Student: The target is a DUF4313 domain-containing protein from Bacteroidales: MNKSNTLYWKTATDPAERIEVRLVLNSYIDNDNLYVGLESRSKENPECWESYTDITVNLNSLPPFHAYVDNRDCNRHVHDFLTSNRIAEPAGFEYQGFRMFRFNPDRLKELAPEQFKTINAKLPPQDDMIKDIIYQERRFPLRTV

The starting design is a 71-residue minibinder: MSKLDLSELSDEVFERIVEAFQVFYPLYINGIADPEALKKLLENFLKDYPGVDIDDVYDLFVELAERAKRR

The two are predicted to dock like this:
């Protein structure tokens, strides 16, 4: 039932407080990794959005839609936020204290359609090269002999 | 060498393995994850497919990554 594009963020300091947020999608200039952040709706001007927090941390290059997630300080509930809103799921790896998540492209497109178009065109086709290796293996298996 | 035959897998299982390789490759090539961490990653990706032997997938992935690296 709850397929709303309206997102609510649970603050670290008050378990009853919910902040209305929206996703910000971009790519990091250094390595084109996925950036995901949040803006919060301004209380003074509800028509406006203000920068709130970054969800992702940019470390080593990752394949499209994978990112390390910052759960420190005000972000301590970020893992639950991502999973409960079907935005991302844990990928089973951790580096420098940050867990890697696989972000759901369909959900990102649903939540931030214009920004998704922009970043999707920038994400490298590295997937295609790596995909080609394993698709070729399926069709023409390598042998040890 | 590899015991895993990708052509014998259903399209569903194969596509999950493709997804796993996309994440595995950069972690392996850049020396970020040791073999134990890489195997845990594979266990997570393939948890819904218990008939797939993780060690076989790991061995295949290492072989493919090493061949791609030499290009």
């Amino acid at each position: 039932m709850n397929k709303s594009n309206t997102l609510y963020w649970k603050t670290a300091t008050d378990p009853a407080e919910r902040i209305e947020v929206r996703l910000v999608l971009n790519s990091y200039i250094d390595n084109d990794n996925l950036y995901v952040g949040l803006e919060s709706r301004s209380k003074e001007n509800p028509e406006c959005w203000e920068s709130y927090t970054d969800i992702t941390v940019n470390l080593n290059s990752l394949p499209p839609f994978h990112a390390y997630v910052d759960n420190r300080d005000c972000n301590r509930h970020v893992h639950d936020f991502l999973t409960s809103n079907r935005i991302a799921e844990p990928a089973g790896f951790e580096y420098q204290g940050f867990r890697m998540f696989r972000f759901n492209p369909d959900r990102l497109k649903e939540l931030a359609p214009e920004q998704f178009k922009t970043i999707n065109a920038k994400l490298p086709p590295q997937d295609d090269m790596i995909k080609d290796i394993i698709y070729q293996e399926r069709r023409f298996p390598l042998r040890t002999v | 060498m590899s015991k895993l035959d990708l052509s014998e897998l259903s399209d569903e299982v194969f596509e999950r393995i493709v997804e796993a390789f996309q994440v595995f490759y950069p972690l392996y090539i850049n020396g970020i994850a040791d073999p134990e961490a890489l195997k845990k990653l594979l266990e997570n990706f393939l948890k819904d497919y218990p008939g797939v032997d993780i060690d076989d997938v790991y061995d295949l992935f290492v072989e493919l990554a090493e061949r791609a690296k030499r290009r």

How does it sit?

Tutor: Its first and third helices grip the target's helical stretch around Ile130, Ile134 and Arg138, while its middle covers the target's Phe93. All structures and binding outcomes here are computed, not measured.

Student: What does the substitution Q22M do?

Tutor: Binder Gln22 rests against target Lys131. Predicted affinity holds steady. Methionine also reaches the target's Asp127 and Ile130, without evident benefit, so the starting design remains the running best.

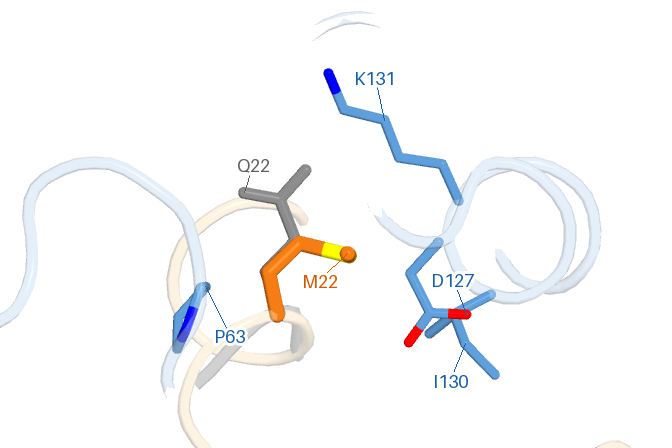
Q22M beside target Asp127, Ile130 and Lys131, with the old side chain gray, the new one orange and target residues blue. In every panel, a dashed line is a polar contact in that particular model; only those that persist from model to model count as bonds in the text.

Student: And D5I/E19W/R67F/A68G?

Tutor: Binder Glu19 forms a salt bridge with target Arg102, and Arg67 meets target Leu142; Asp5 and Ala68 only graze the target. Predicted affinity falls, and no reliable pose emerges. Losing the bridge or loosening a helix with glycine could be responsible.

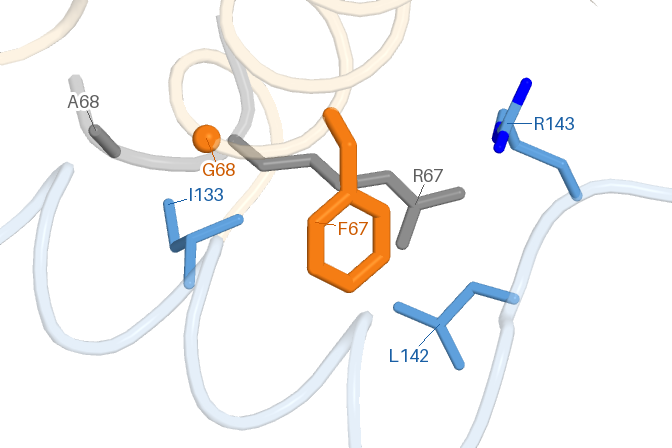
R67F and A68G near target Ile133, Leu142 and Arg143.

Student: What about D5Y/L6E/D11Q?

Tutor: Binder Asp5 brushes target Pro141, Leu6 lies against target Glu137 and Arg138, and Asp11 pairs with that arginine. Predicted affinity decreases. The placement is uncertain, but removing a charge pair and putting an acid beside target Glu137 are plausible costs.

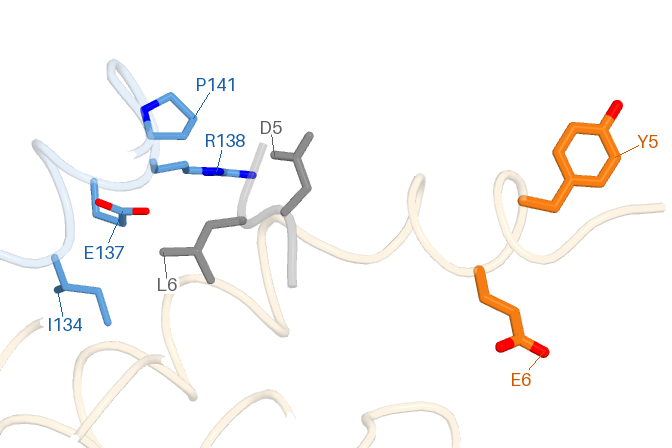
L6E and D5Y overlaid on the earlier design's pose, near target Glu137, Arg138 and Pro141.

Student: How does R16Y/Q22L/R67E fare?

Tutor: Binder Arg16 has no lasting contact, Gln22 touches target Lys131, and Arg67 touches target Leu142. Predicted affinity rises, making this candidate the running best. Leu22 adds target Ile130, Glu67 keeps Leu142, and Tyr16 stays clear. Elsewhere, binder Lys3 pairs with target Glu137. Greasier packing may help, but no single substitution can take the credit.

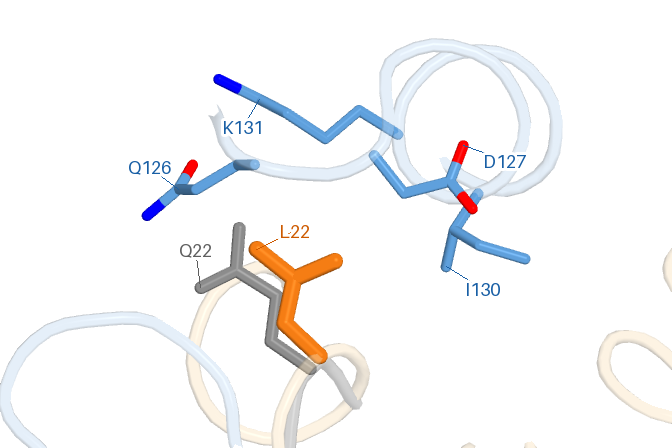
Q22L among target Gln126, Asp127, Ile130 and Lys131.

Student: What happens with F45Y?

Tutor: Binder Phe45 skims target His66 and Ala91. Predicted affinity increases, and the substitution is kept. Tyrosine settles against target Arg102, its hydroxyl probably suiting this partly polar patch.

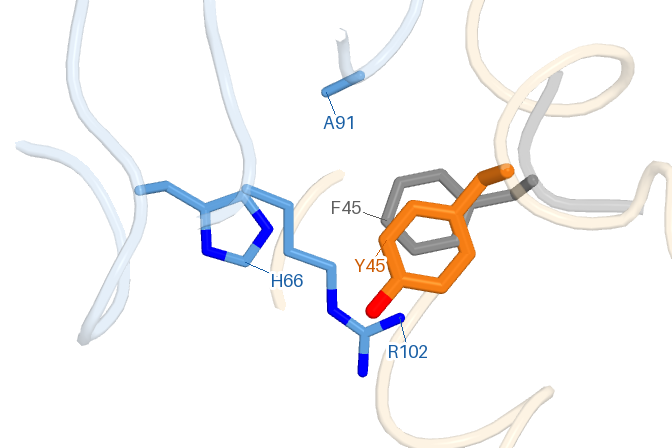
F45Y near target His66, Ala91 and Arg102.

Student: And N30Q?

Tutor: Binder Asn30 makes no persistent contact with the target. With glutamine, predicted affinity rises, so it carries forward. The extra methylene apparently gives the amide enough reach to hydrogen-bond with target Asn60 and the backbone of Ser61.

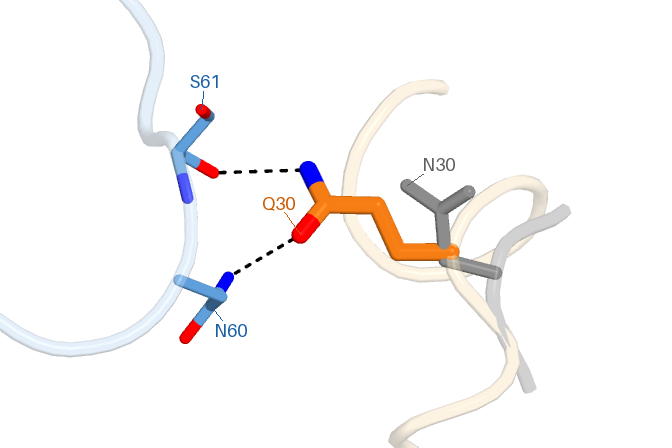
N30Q beside target Asn60 and Ser61.

Student: What of L6N/F14Y/L27Y/L64M?

Tutor: Binder Leu6, Phe14 and Leu64 surround the target's Ile133-to-Arg138 stretch, while Leu27 presses on target Phe93. Predicted affinity falls sharply, with no dependable pose. Added polarity and altered shapes may spoil the hydrophobic fit, though the culprit is unclear.

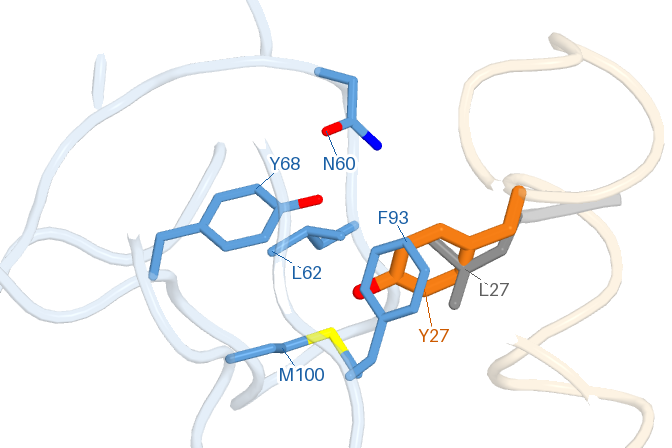
L27Y overlaid on the earlier design's pose, near target Leu62, Phe93 and Met100.

Student: And L6H/V23T/Y25Q/L27I?

Tutor: Binder Leu6 contacts target Glu137 and Arg138, Val23 target Pro63 and His66, Tyr25 target Ile130, and Leu27 target Phe93. There is a large decrease in predicted affinity. The model cannot place this candidate confidently; trading nonpolar surface for polar groups is one possible cause.

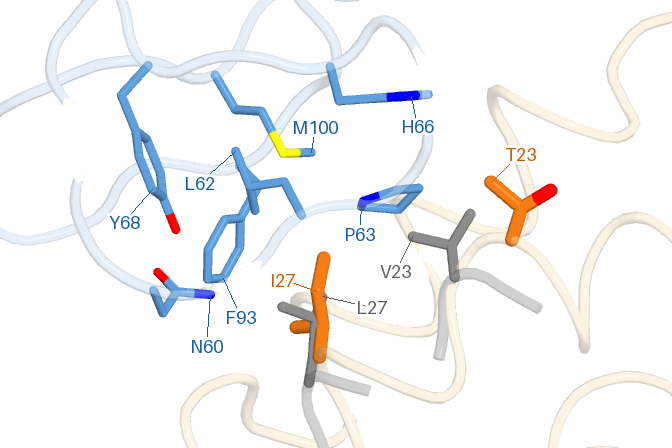
L27I and V23T near target Pro63, His66 and Phe93.

Student: What does L27A do alone?

Tutor: It shortens the binder leucine lying on target Phe93. Predicted affinity falls steeply. Alanine hardly reaches the ring, and new contacts from binder Val23 and Val23's fellow hydrophobe Leu41 do not compensate. Leucine's bulk seems important here.

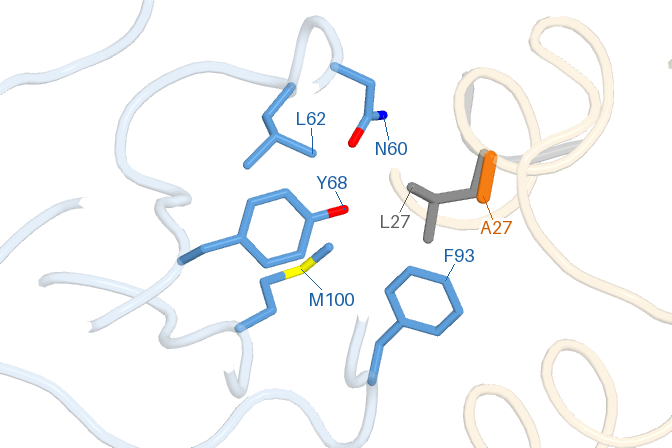
L27A facing target Leu62, Phe93 and Met100.

Student: How about F14Y/F21T/R71W?

Tutor: Binder Phe14 covers target Ile134, Tyr135 and Arg138; Phe21 covers target Ile130 and Ile134; Arg71 touches target Ile133 and hydrogen-bonds to Gln136. Predicted affinity decreases. Of those target partners, Tyr14 retains only Arg138 and Thr21 only Ile134. Trp71 spreads over target Met129, Asp132 and Ile133, but thinner packing on the helix may outweigh that.

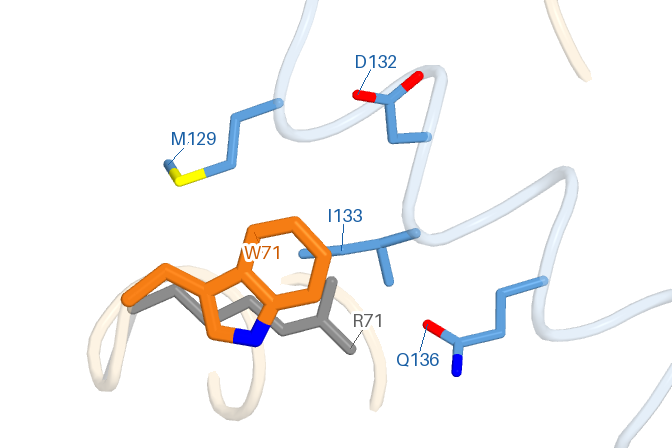
R71W near target Met129, Asp132, Ile133 and Gln136.

Student: And I32V/K40N/L41V/N44T?

Tutor: Binder Ile32 sits against target Asn60, Phe93 and Tyr95. Lys40 and Leu41 lightly touch the region around target Gly92, and Asn44 hydrogen-bonds to the backbone of target Pro90 and Ala91. Predicted affinity increases, giving a new running best. Val32 keeps the same partners, Asn40 bonds to the backbone of target Gly92, and Val41 meets Phe93. Thr44 gives up the hydrogen bonds but still lies on target Ala91 and Gly92. Together, the smaller side chains may seat more snugly.

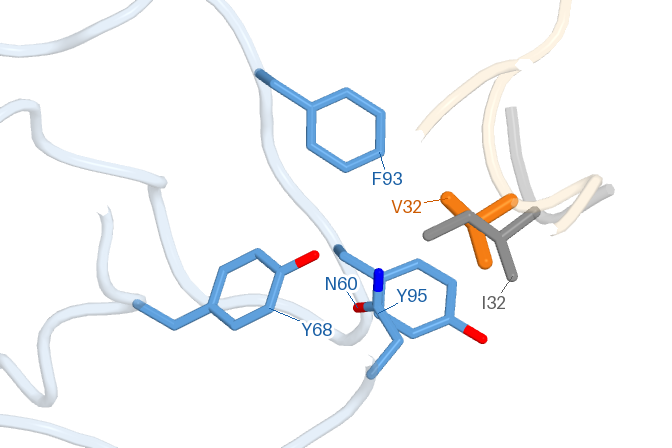
I32V among target Asn60, Tyr68, Phe93 and Tyr95.

Student: What about E8K/I17V/L22I?

Tutor: Binder Glu8 has no regular partner, Ile17 grazes target Ile134, and Leu22 meets target Gln126, Ile130 and Lys131. Predicted affinity is essentially unchanged, so nothing is kept. Lys8 and Val17 remain peripheral, while Ile22 loses target Ile130.

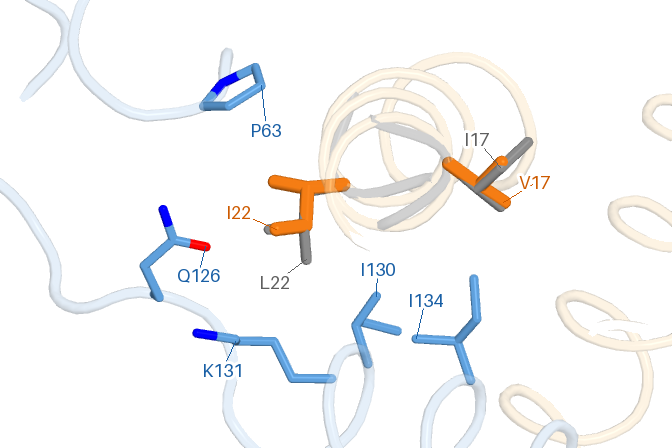
L22I and I17V near target Gln126, Ile130, Lys131 and Ile134.

Student: And L22I by itself?

Tutor: It replaces that same binder leucine, and predicted affinity stays level. Isoleucine keeps only target Lys131, suggesting the other contacts contribute little.

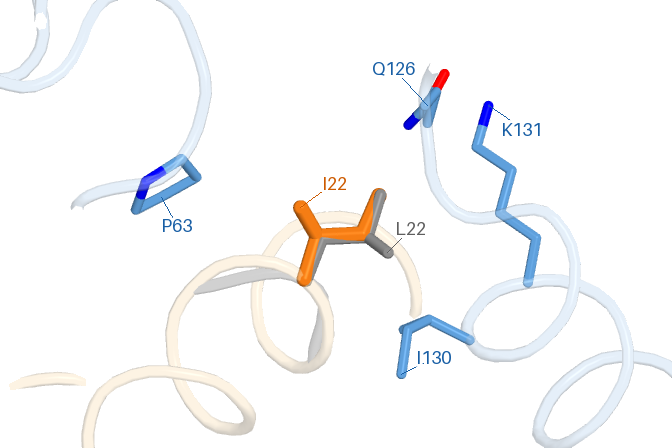
L22I near target Pro63, Gln126, Ile130 and Lys131.

Student: What does Q30V do?

Tutor: Binder Gln30 hydrogen-bonds to target Asn60 and the Ser61 backbone. Predicted affinity falls. Valine scarcely touches that asparagine and has no polar group, supporting the idea that this site needs both reach and hydrogen bonding.

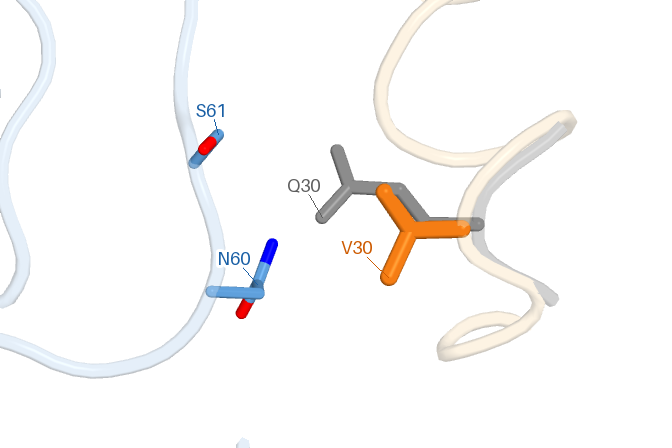
Q30V beside target Asn60 and Ser61.

Student: And V13Q/L22I/Y49F?

Tutor: Binder Val13 and Tyr49 lack steady target contacts; Leu22 lies on target Gln126, Ile130 and Lys131. No real change in predicted affinity follows, and the running best stands. Gln13 and Phe49 stay off the interface, which probably explains their tolerance, and Ile22 again holds only target Lys131.

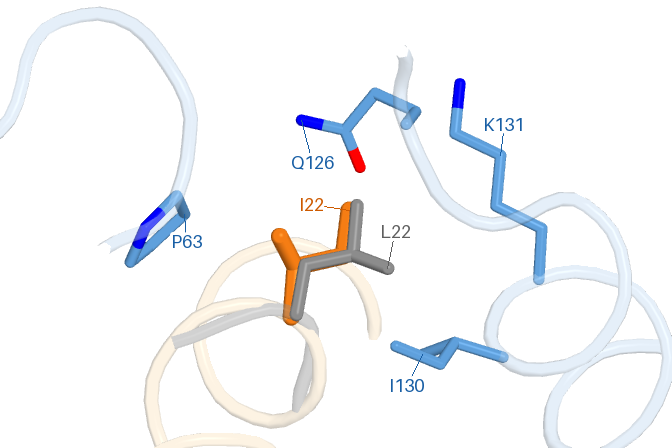
L22I beside target Gln126, Ile130 and Lys131.

Student: How does K3V/F21Y/A37Y/V41H fare?

Tutor: Binder Lys3 leans on target Arg143, Phe21 on target Ile130 and Ile134, and Ala37 and Val41 on target Phe93. Predicted affinity decreases greatly. Val3 nearly loses its contact, while both tyrosines keep their partners. His41 leaves the target's Phe93 for backbone hydrogen bonds with its Ala91 and Gly92. Crowding or buried polar groups could be costly, but the contacts alone do not explain so large a fall.

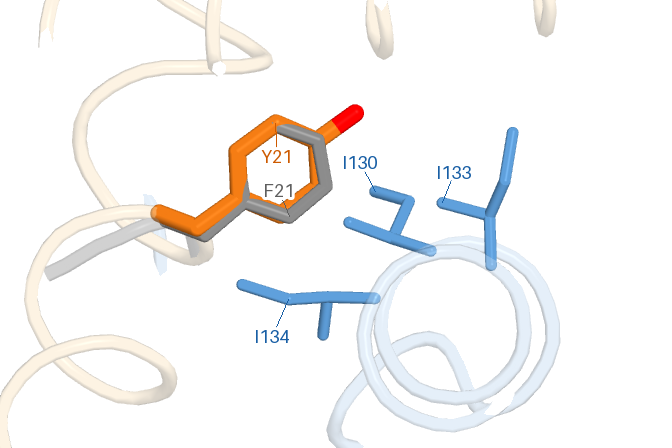
F21Y against target Ile130, Ile133 and Ile134.

Student: Which design is best overall?

Tutor: The one combining R16Y/Q22L/R67E, F45Y, N30Q and I32V/K40N/L41V/N44T. Its interface is confidently modelled, and its predicted affinity is far above the start's.

Its sequence is: MSKLDLSELSDEVFEYIVEAFLVFYPLYIQGVADPEALKNVLETYLKDYPGVDIDDVYDLFVELAEEAKRR

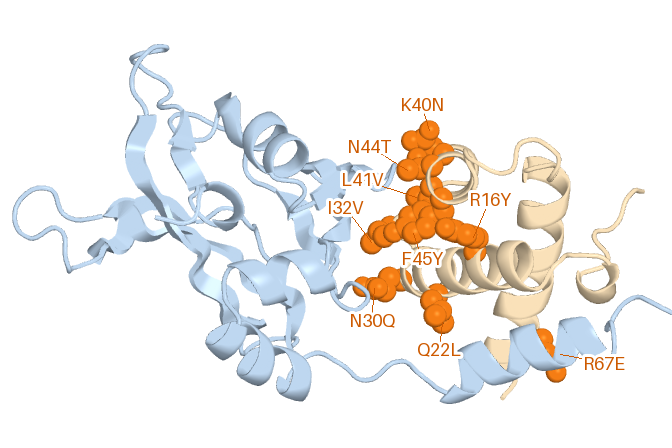
The final complex, with the target pale blue, the binder pale orange and side chains differing from the start as orange spheres.

Student: What does this target want from a binder?

Tutor: The predictions favor hydrophobic cover on two patches. Binder Leu27 should fill the space against target Phe93, flanked by compact Val32, Ala37 and Val41. Binder Phe14, Phe21 and Leu64 should surround target Ile134, with Leu6 beside Glu137 and Arg138, though these were changed only in groups.

At the polar edges, they favor a long amide at binder position 30 for target Asn60 and Ser61, and tyrosine at 45 near target Arg102. Binder Asp11 and Glu19 supply salt bridges to target Arg138 and Arg102 that look worth keeping. Position 22 accepts several side chains. They argue against shrinking Leu27, shortening Gln30 or stripping its amide, and, less certainly, adding polar groups to either hydrophobic patch.